The target was lysozyme, with this sequence: MSKPMRYLVIHCTATKAGREVTSEEIRRWHTAPKSKGGRGWKQVGYTDLFHLDGSVERLVGNNEDAQVDPWEITNGAAGYNSISRHIVYAGGLDAQGNPADTRTEAQKTALKRYVQDFNRRFPAIRIVGHHQLNPGKACPSFDVRAWLSSFGIKQ

The starting binder, an 84-residue minibinder, had this sequence: MSRLFALLPADEQAFVRRMQQEVQQAKQLDGGDAYNAFRKIYKKVRKAIKGNPLLRAVFRELERHVRQHPALGDAIDEEEAEEN

This is the structural model for those sequences.
Amino acid sequence: MSKPMRYLVIHCTATKAGREVTSEEIRRWHTAPKSKGGRGWKQVGYTDLFHLDGSVERLVGNNEDAQVDPWEITNGAAGYNSISRHIVYAGGLDAQGNPADTRTEAQKTALKRYVQDFNRRFPAIRIVGHHQLNPGKACPSFDVRAWLSSFGIKQ
Amino acid sequence: MSRLFALLPADEQAFVRRMQQEVQQAKQLDGGDAYNAFRKIYKKVRKAIKGNPLLRAVFRELERHVRQHPALGDAIDEEEAEEN
């Protein structure tokens, strides 16, 4: 049964600055069998992918309401998936493989537009970074609360 | 390194150092490749710490820092879920 959505969760792909990520790679990483280096999931972890040029690619269908239907569920954060939408930007690591805010200016613009529209449509749904649901993680490698506050969105 | 690390026998200290080197190598990979490389490391550590609470404690301290990496933290969470 569908559940009321509680979260829009922002992730990074854990890839280095300037390295593009394709939807095919995400699907392989998440759904290929474990024997072939994938996670063996039935579905990818994310609904929307933000490419380095700011284009946004839908990976999993969504009817754009305040409910999470079973067929809309993606596997972005254990324990939260049935009440969340997950979005992801290509990036999150510096050249040394450490967490870093690698968002291009185009990605920042696209993400801001997305979350502003989302917040306008669904003001009761909280917009968070992955690290806020799973403390101890750096994902999405920038401070989402501070970022949202900088343009007036209160979590 | 922690005070607990210093209490390990020399061969176990060498094992910890080798696993840390492998983790640093995994961090040089991207996304799913980093995840997969670390999953193999995690399984080696899980086997090694069976019946060895001091070695387990050392790796628990090290794990805290690894969890911050977006891909490696996911691998830890998923391997722990599969153990249950």

All structures were computed, and the effect of each substitution was inferred from those predictions rather than measured.

After A71F in the first trial, the binder was predicted to bind about as before. Binder A71, in helix 5, had only grazed target A14, whereas phenylalanine packed against target C12, A14, L93, P99, A138 and C139. The pose shifted, however, and binder Q68 lost its backbone hydrogen bond to target A138, while binder H69 left target L93. The gains and losses may have cancelled, and the starting design remained the parent sequence.

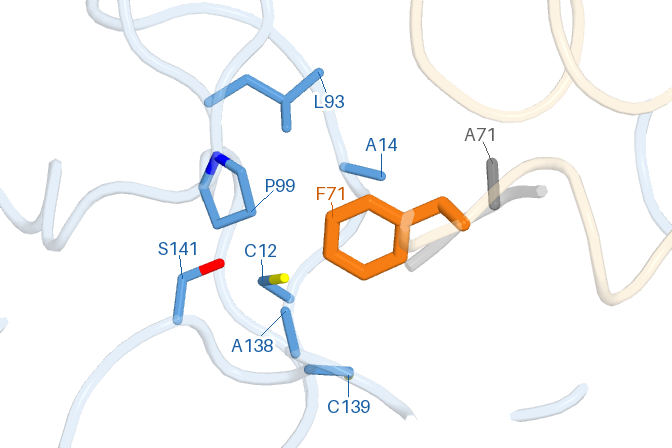
A71F near target C12, A14, L93, P99, A138, C139 and S141, with the old side chain gray, the new one orange and target residues blue. These views use one predicted model apiece and draw its polar contacts as dashes; some don't hold up in repeat predictions, and the text doesn't count them.

The predicted outcome of K27R for target engagement was essentially no change. The helix 2 lysine had brushed target K16 and Q96 to N98, and arginine hydrogen-bonded to N98. The backbone bond from binder Q68 to target A138 was lost, perhaps offsetting that gain, and lysine stayed.

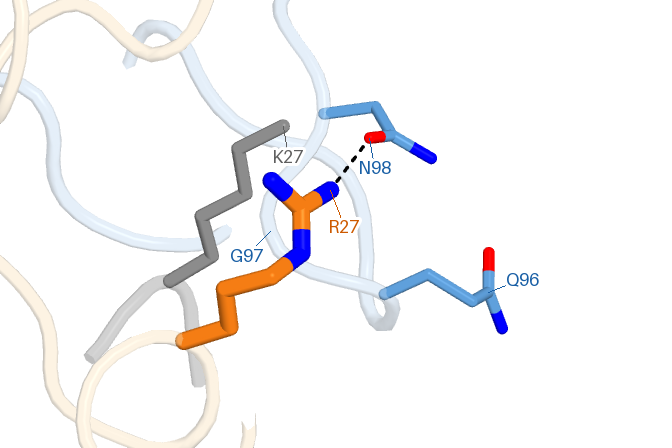
K27R beside target Q96, G97 and N98.

D77E probably made little difference to binding. The longer acid in helix 5 kept the salt bridge to target K137, packed against that lysine and added a hydrogen bond to target N134. Either acid apparently served, and aspartate was retained.

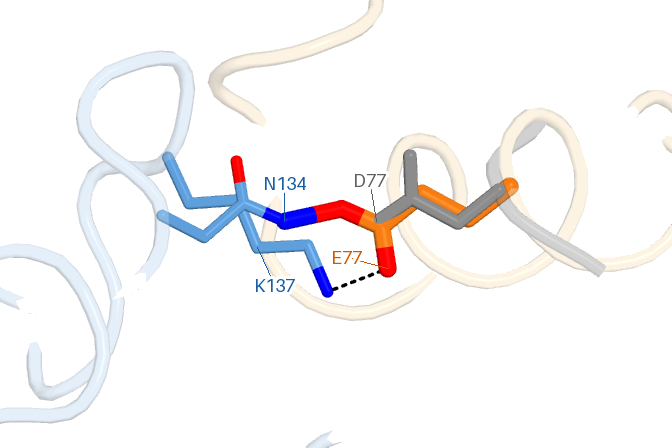
D77E with target N134 and K137.

Compared with the parent sequence, the binder carrying Q68R showed a gain in predicted affinity. Both residues at this helix 4 position made the same backbone-to-backbone hydrogen bond with target A138, so the contacts did not explain the gain. Q68R entered the parent sequence.

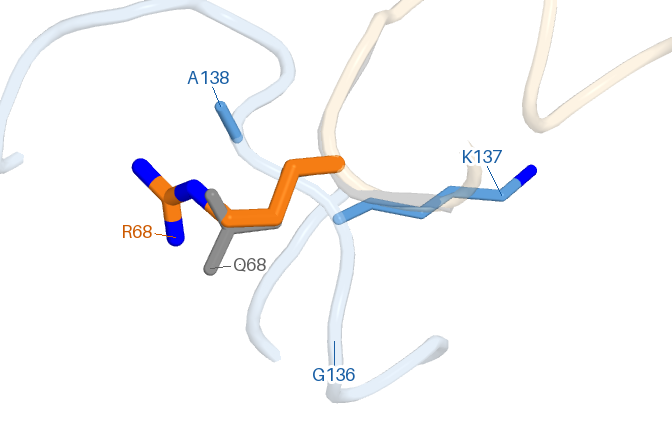
Q68R alongside target G136, K137 and A138.

After R67A, the binder was expected to bind far more loosely. This helix 4 arginine had only skimmed target G136 and K137, yet with alanine the binder could not be placed confidently on the target. Sparse contacts evidently did not make a residue dispensable, and the substitution was dropped.

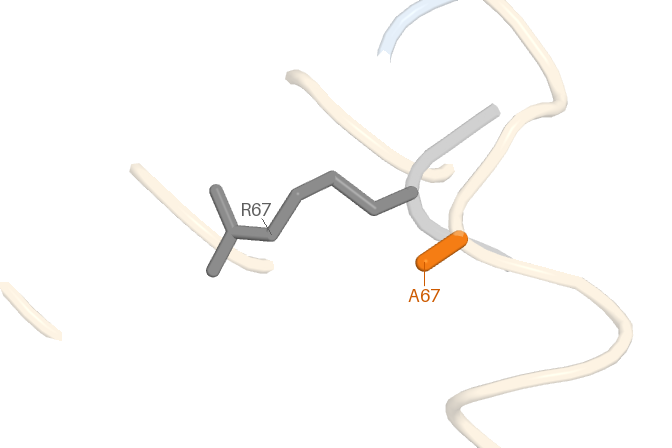
R67A, with no target residue near enough to draw.

The modelled outcome of G31I was a large loss of engagement. Binder G31, in a loop, had formed a backbone-to-backbone hydrogen bond with target A14. Isoleucine packed against target W29 instead, while binder D30 lost its packing on target T15 and its bond to the target K16 backbone, and came near the like charge of target E25. A branched side chain probably kept the two backbones from meeting closely, and glycine stayed.

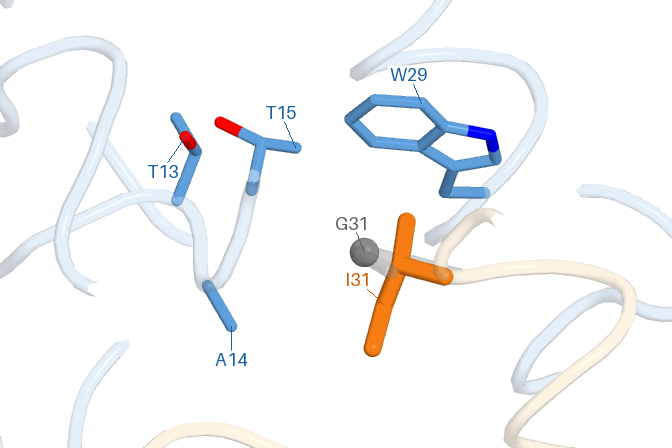
G31I among target T13, A14, T15 and W29.

G73A probably impaired binding. The helix 5 glycine had lain just within reach of target K137, and alanine made no consistent contact. Binder Q28, R68 and H69 lost their respective contacts with target K16, A138 and L93, suggesting that even a methyl group disturbed the fit. The parent sequence was kept.

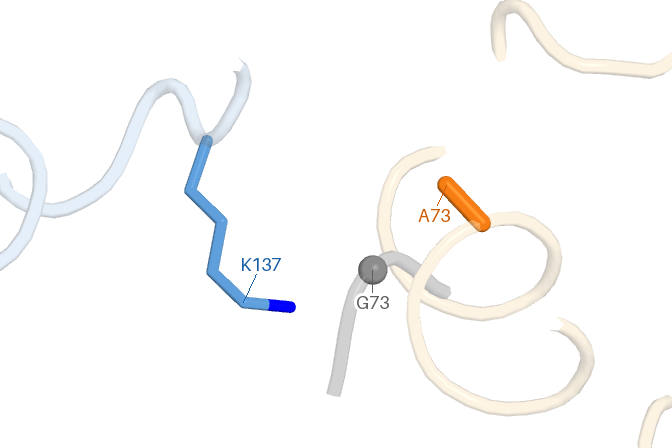
G73A near target K137.

Relative to the parent sequence, the R68Y binder showed a loss of predicted affinity. Tyrosine preserved the backbone bond to target A138 and added packing against target P99, K137 and A138, so more contact did not mean a better prediction. Arginine, which had now outperformed both glutamine and tyrosine, was retained; its charge may have mattered.

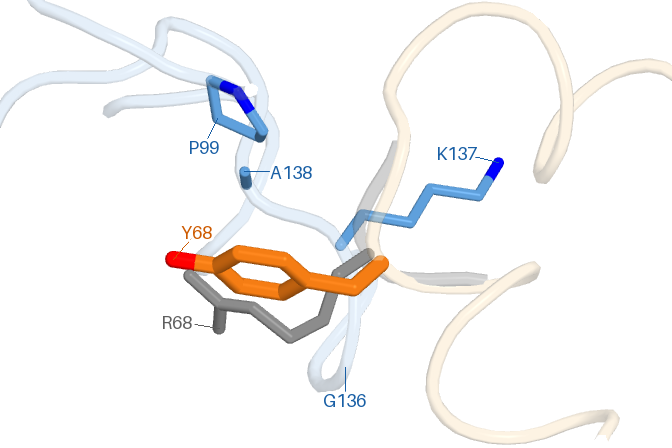
R68Y with target P99, G136, K137 and A138.

After Y35H, the binder was predicted to bind more loosely. Both rings at this helix 3 position packed against target R39. Elsewhere, binder R68 lost its backbone bond, H69 left target L93, and binder P70 moved from target C12 toward L93 and P99. The larger tyrosine may have supported the arginine and the overall pose better, and it stayed.

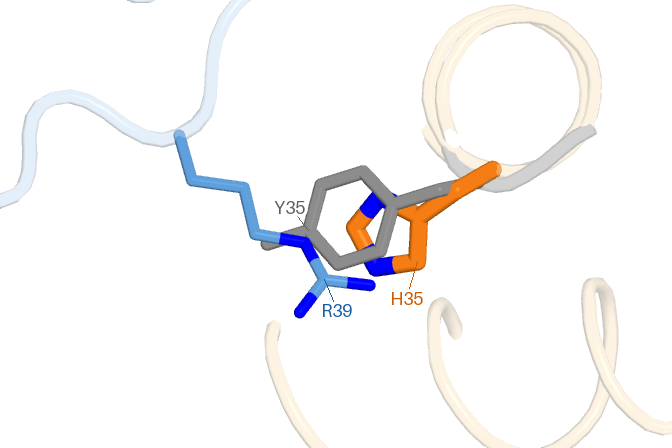
Y35H against target R39.

The computed outcome of R67D was a severe loss of engagement. Reversing the charge gave up the arginine's light touch on target G136 and K137 and left no reliable pose. Since neutral alanine had done likewise, losing arginine was a likelier cause than adding an acid. The substitution was discarded.

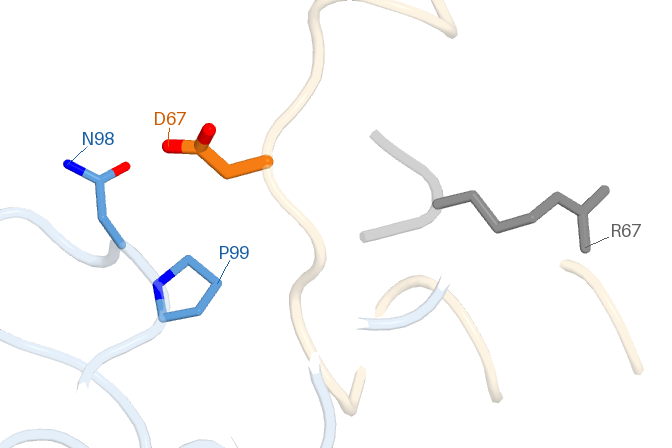
R67D laid onto the earlier design's pose, with target N98 and P99.

H69F probably weakened binding. In the parent sequence, this loop histidine packed against target L93 and hydrogen-bonded to the backbone of target G97. Phenylalanine, whose ring cannot make that bond, merely grazed target Q96 and G97, and its binder neighbours R68 and P70 lost contacts too. The polar ring seemed to position this stretch, and histidine was kept.

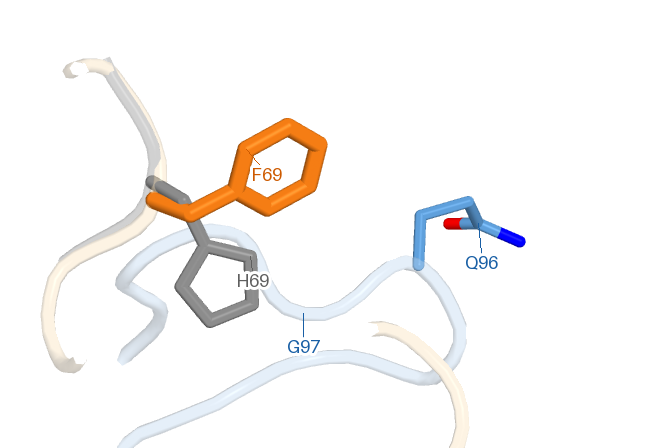
H69F near target Q96 and G97, with the old binder laid onto the new pose.

Against the parent sequence, the binder carrying E78Y showed lower predicted affinity. The helix 5 glutamate had packed against target W41, whereas tyrosine packed against and hydrogen-bonded to target K34. Giving up W41, or a negative charge near target K34 and R39, may have cost more than the new contacts returned. Glutamate stayed.

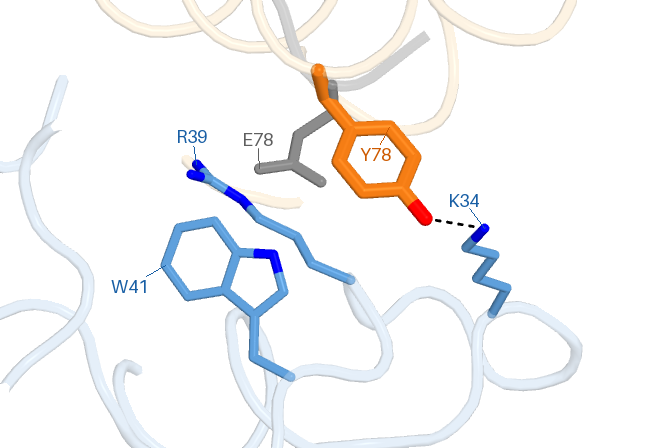
E78Y with target K34, R39 and W41.

After G32N, the binder was expected to bind more tightly. This helix 3 glycine had scarcely reached target W29. Asparagine packed against that tryptophan and hydrogen-bonded to target R39 and the backbone of target G37. A small amide plausibly filled unused space while finding polar partners, and G32N joined the parent sequence.

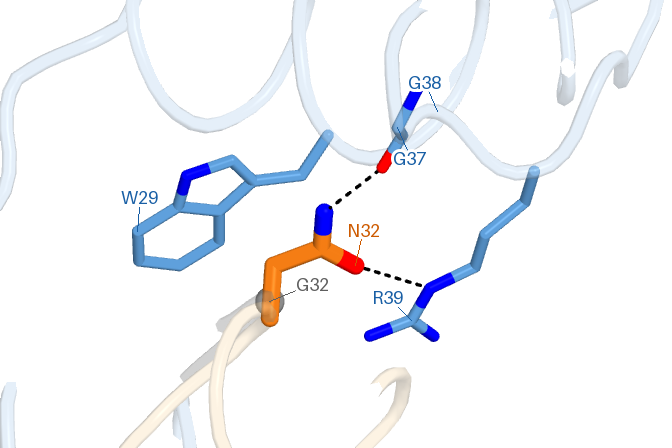
G32N among target W29, G37, G38 and R39.

The predicted outcome of L72F was improved engagement. Neither side chain at this helix 5 position touched the target consistently. Binder K27, however, gained packing against target G97 and a hydrogen bond to N98, and binder R68 packed against target A138, although binder Q28 lost a bond to the target Q96 backbone. The larger ring may have acted indirectly by adjusting the binder's internal packing. L72F was carried forward.

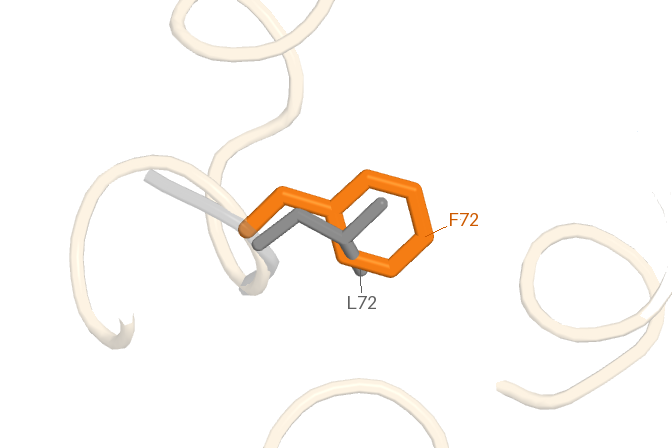
L72F, with no target residue close enough to be shown.

R67G probably impaired binding greatly. Glycine made no lasting target contact where arginine had brushed G136 and K137, and binder K27 came away from target G97. With alanine, aspartate and glycine all faring so poorly, arginine may have supported the binder's shape or charge balance, though the contacts could not show which. It was retained.

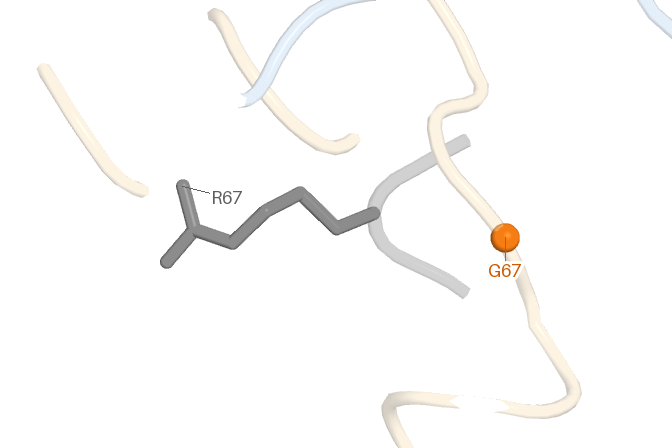
R67G, with the old binder laid onto the new pose and no target residue near enough to draw.

In comparison with the parent sequence, the D77N binder showed a large drop in predicted affinity. The neutral amide gave up the salt bridge and hardly reached target K137, and a salt bridge gained between binder D74 and target R39 did not compensate. Because glutamate had been tolerated, negative charge appeared to matter more than length. Aspartate stayed.

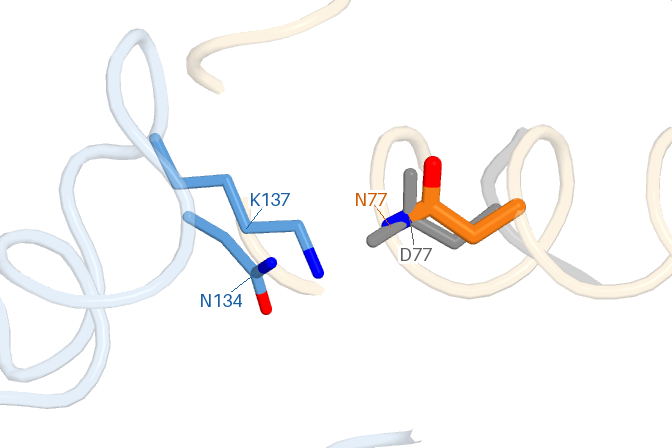
D77N with target N134 and K137.

After P70V, the binder was predicted to bind much more loosely. Valine packed against target C12, A14 and C139 just as proline had, but binder R68 lost its backbone bond to target A138 and binder K27 left target G97. Proline's rigid ring, at the start of helix 5, probably held the adjoining backbone in shape, and it was kept.

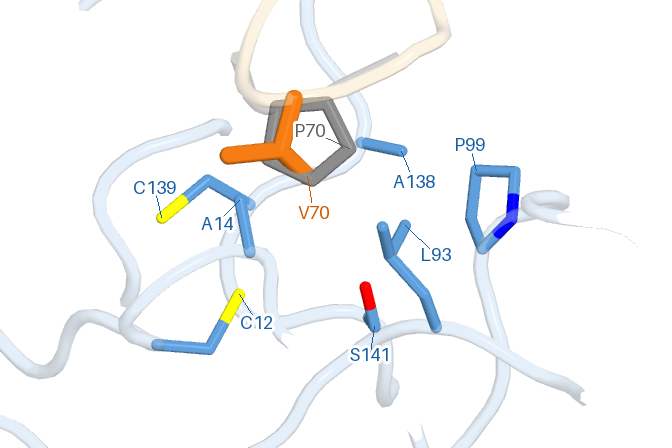
P70V among target C12, A14, L93, P99, A138, C139 and S141.

The best design carried G32N+Q68R+L72F. Its modelled interface was confident, and it was predicted to bind far better than the starting design. Its sequence was: MSRLFALLPADEQAFVRRMQQEVQQAKQLDGNDAYNAFRKIYKKVRKAIKGNPLLRAVFRELERHVRRHPAFGDAIDEEEAEEN

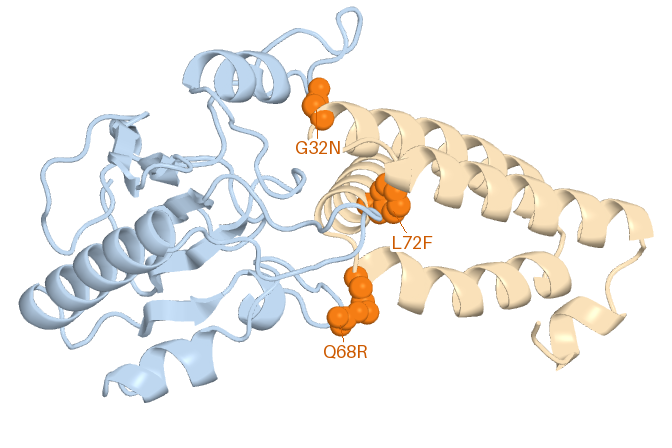
The final complex, with the target pale blue, the binder pale orange and side chains that differ from the start as orange spheres.

The predictions favored a binder that met this target's loops backbone to backbone. One such contact joined binder G31 to target A14, with binder D30 beside it holding target T15, K16 and R19. Another joined binder position 68, best as arginine among the residues tried, to target G136 and A138. Next to it, the models preferred a hydrogen-bonding histidine at 69 for target L93 and G97, and proline at 70 against target C12, A14 and C139.

Around target W29, G37 and R39, the predictions favored asparagine at binder position 32 and tyrosine at 35. Target K137 called for an acid of either length at binder position 77, accompanied by D74, and glutamate was preferred to tyrosine at 78. Binder R67 and F72 were favored despite little or no direct contact.

The changes to avoid, according to the predictions, were adding bulk at binder glycines 31 and 73, neutralizing position 77, and replacing R67 or P70. Aromatic rings at binder positions 68, 69 and 78 were disfavored, and extra packing at 71 brought no predicted benefit.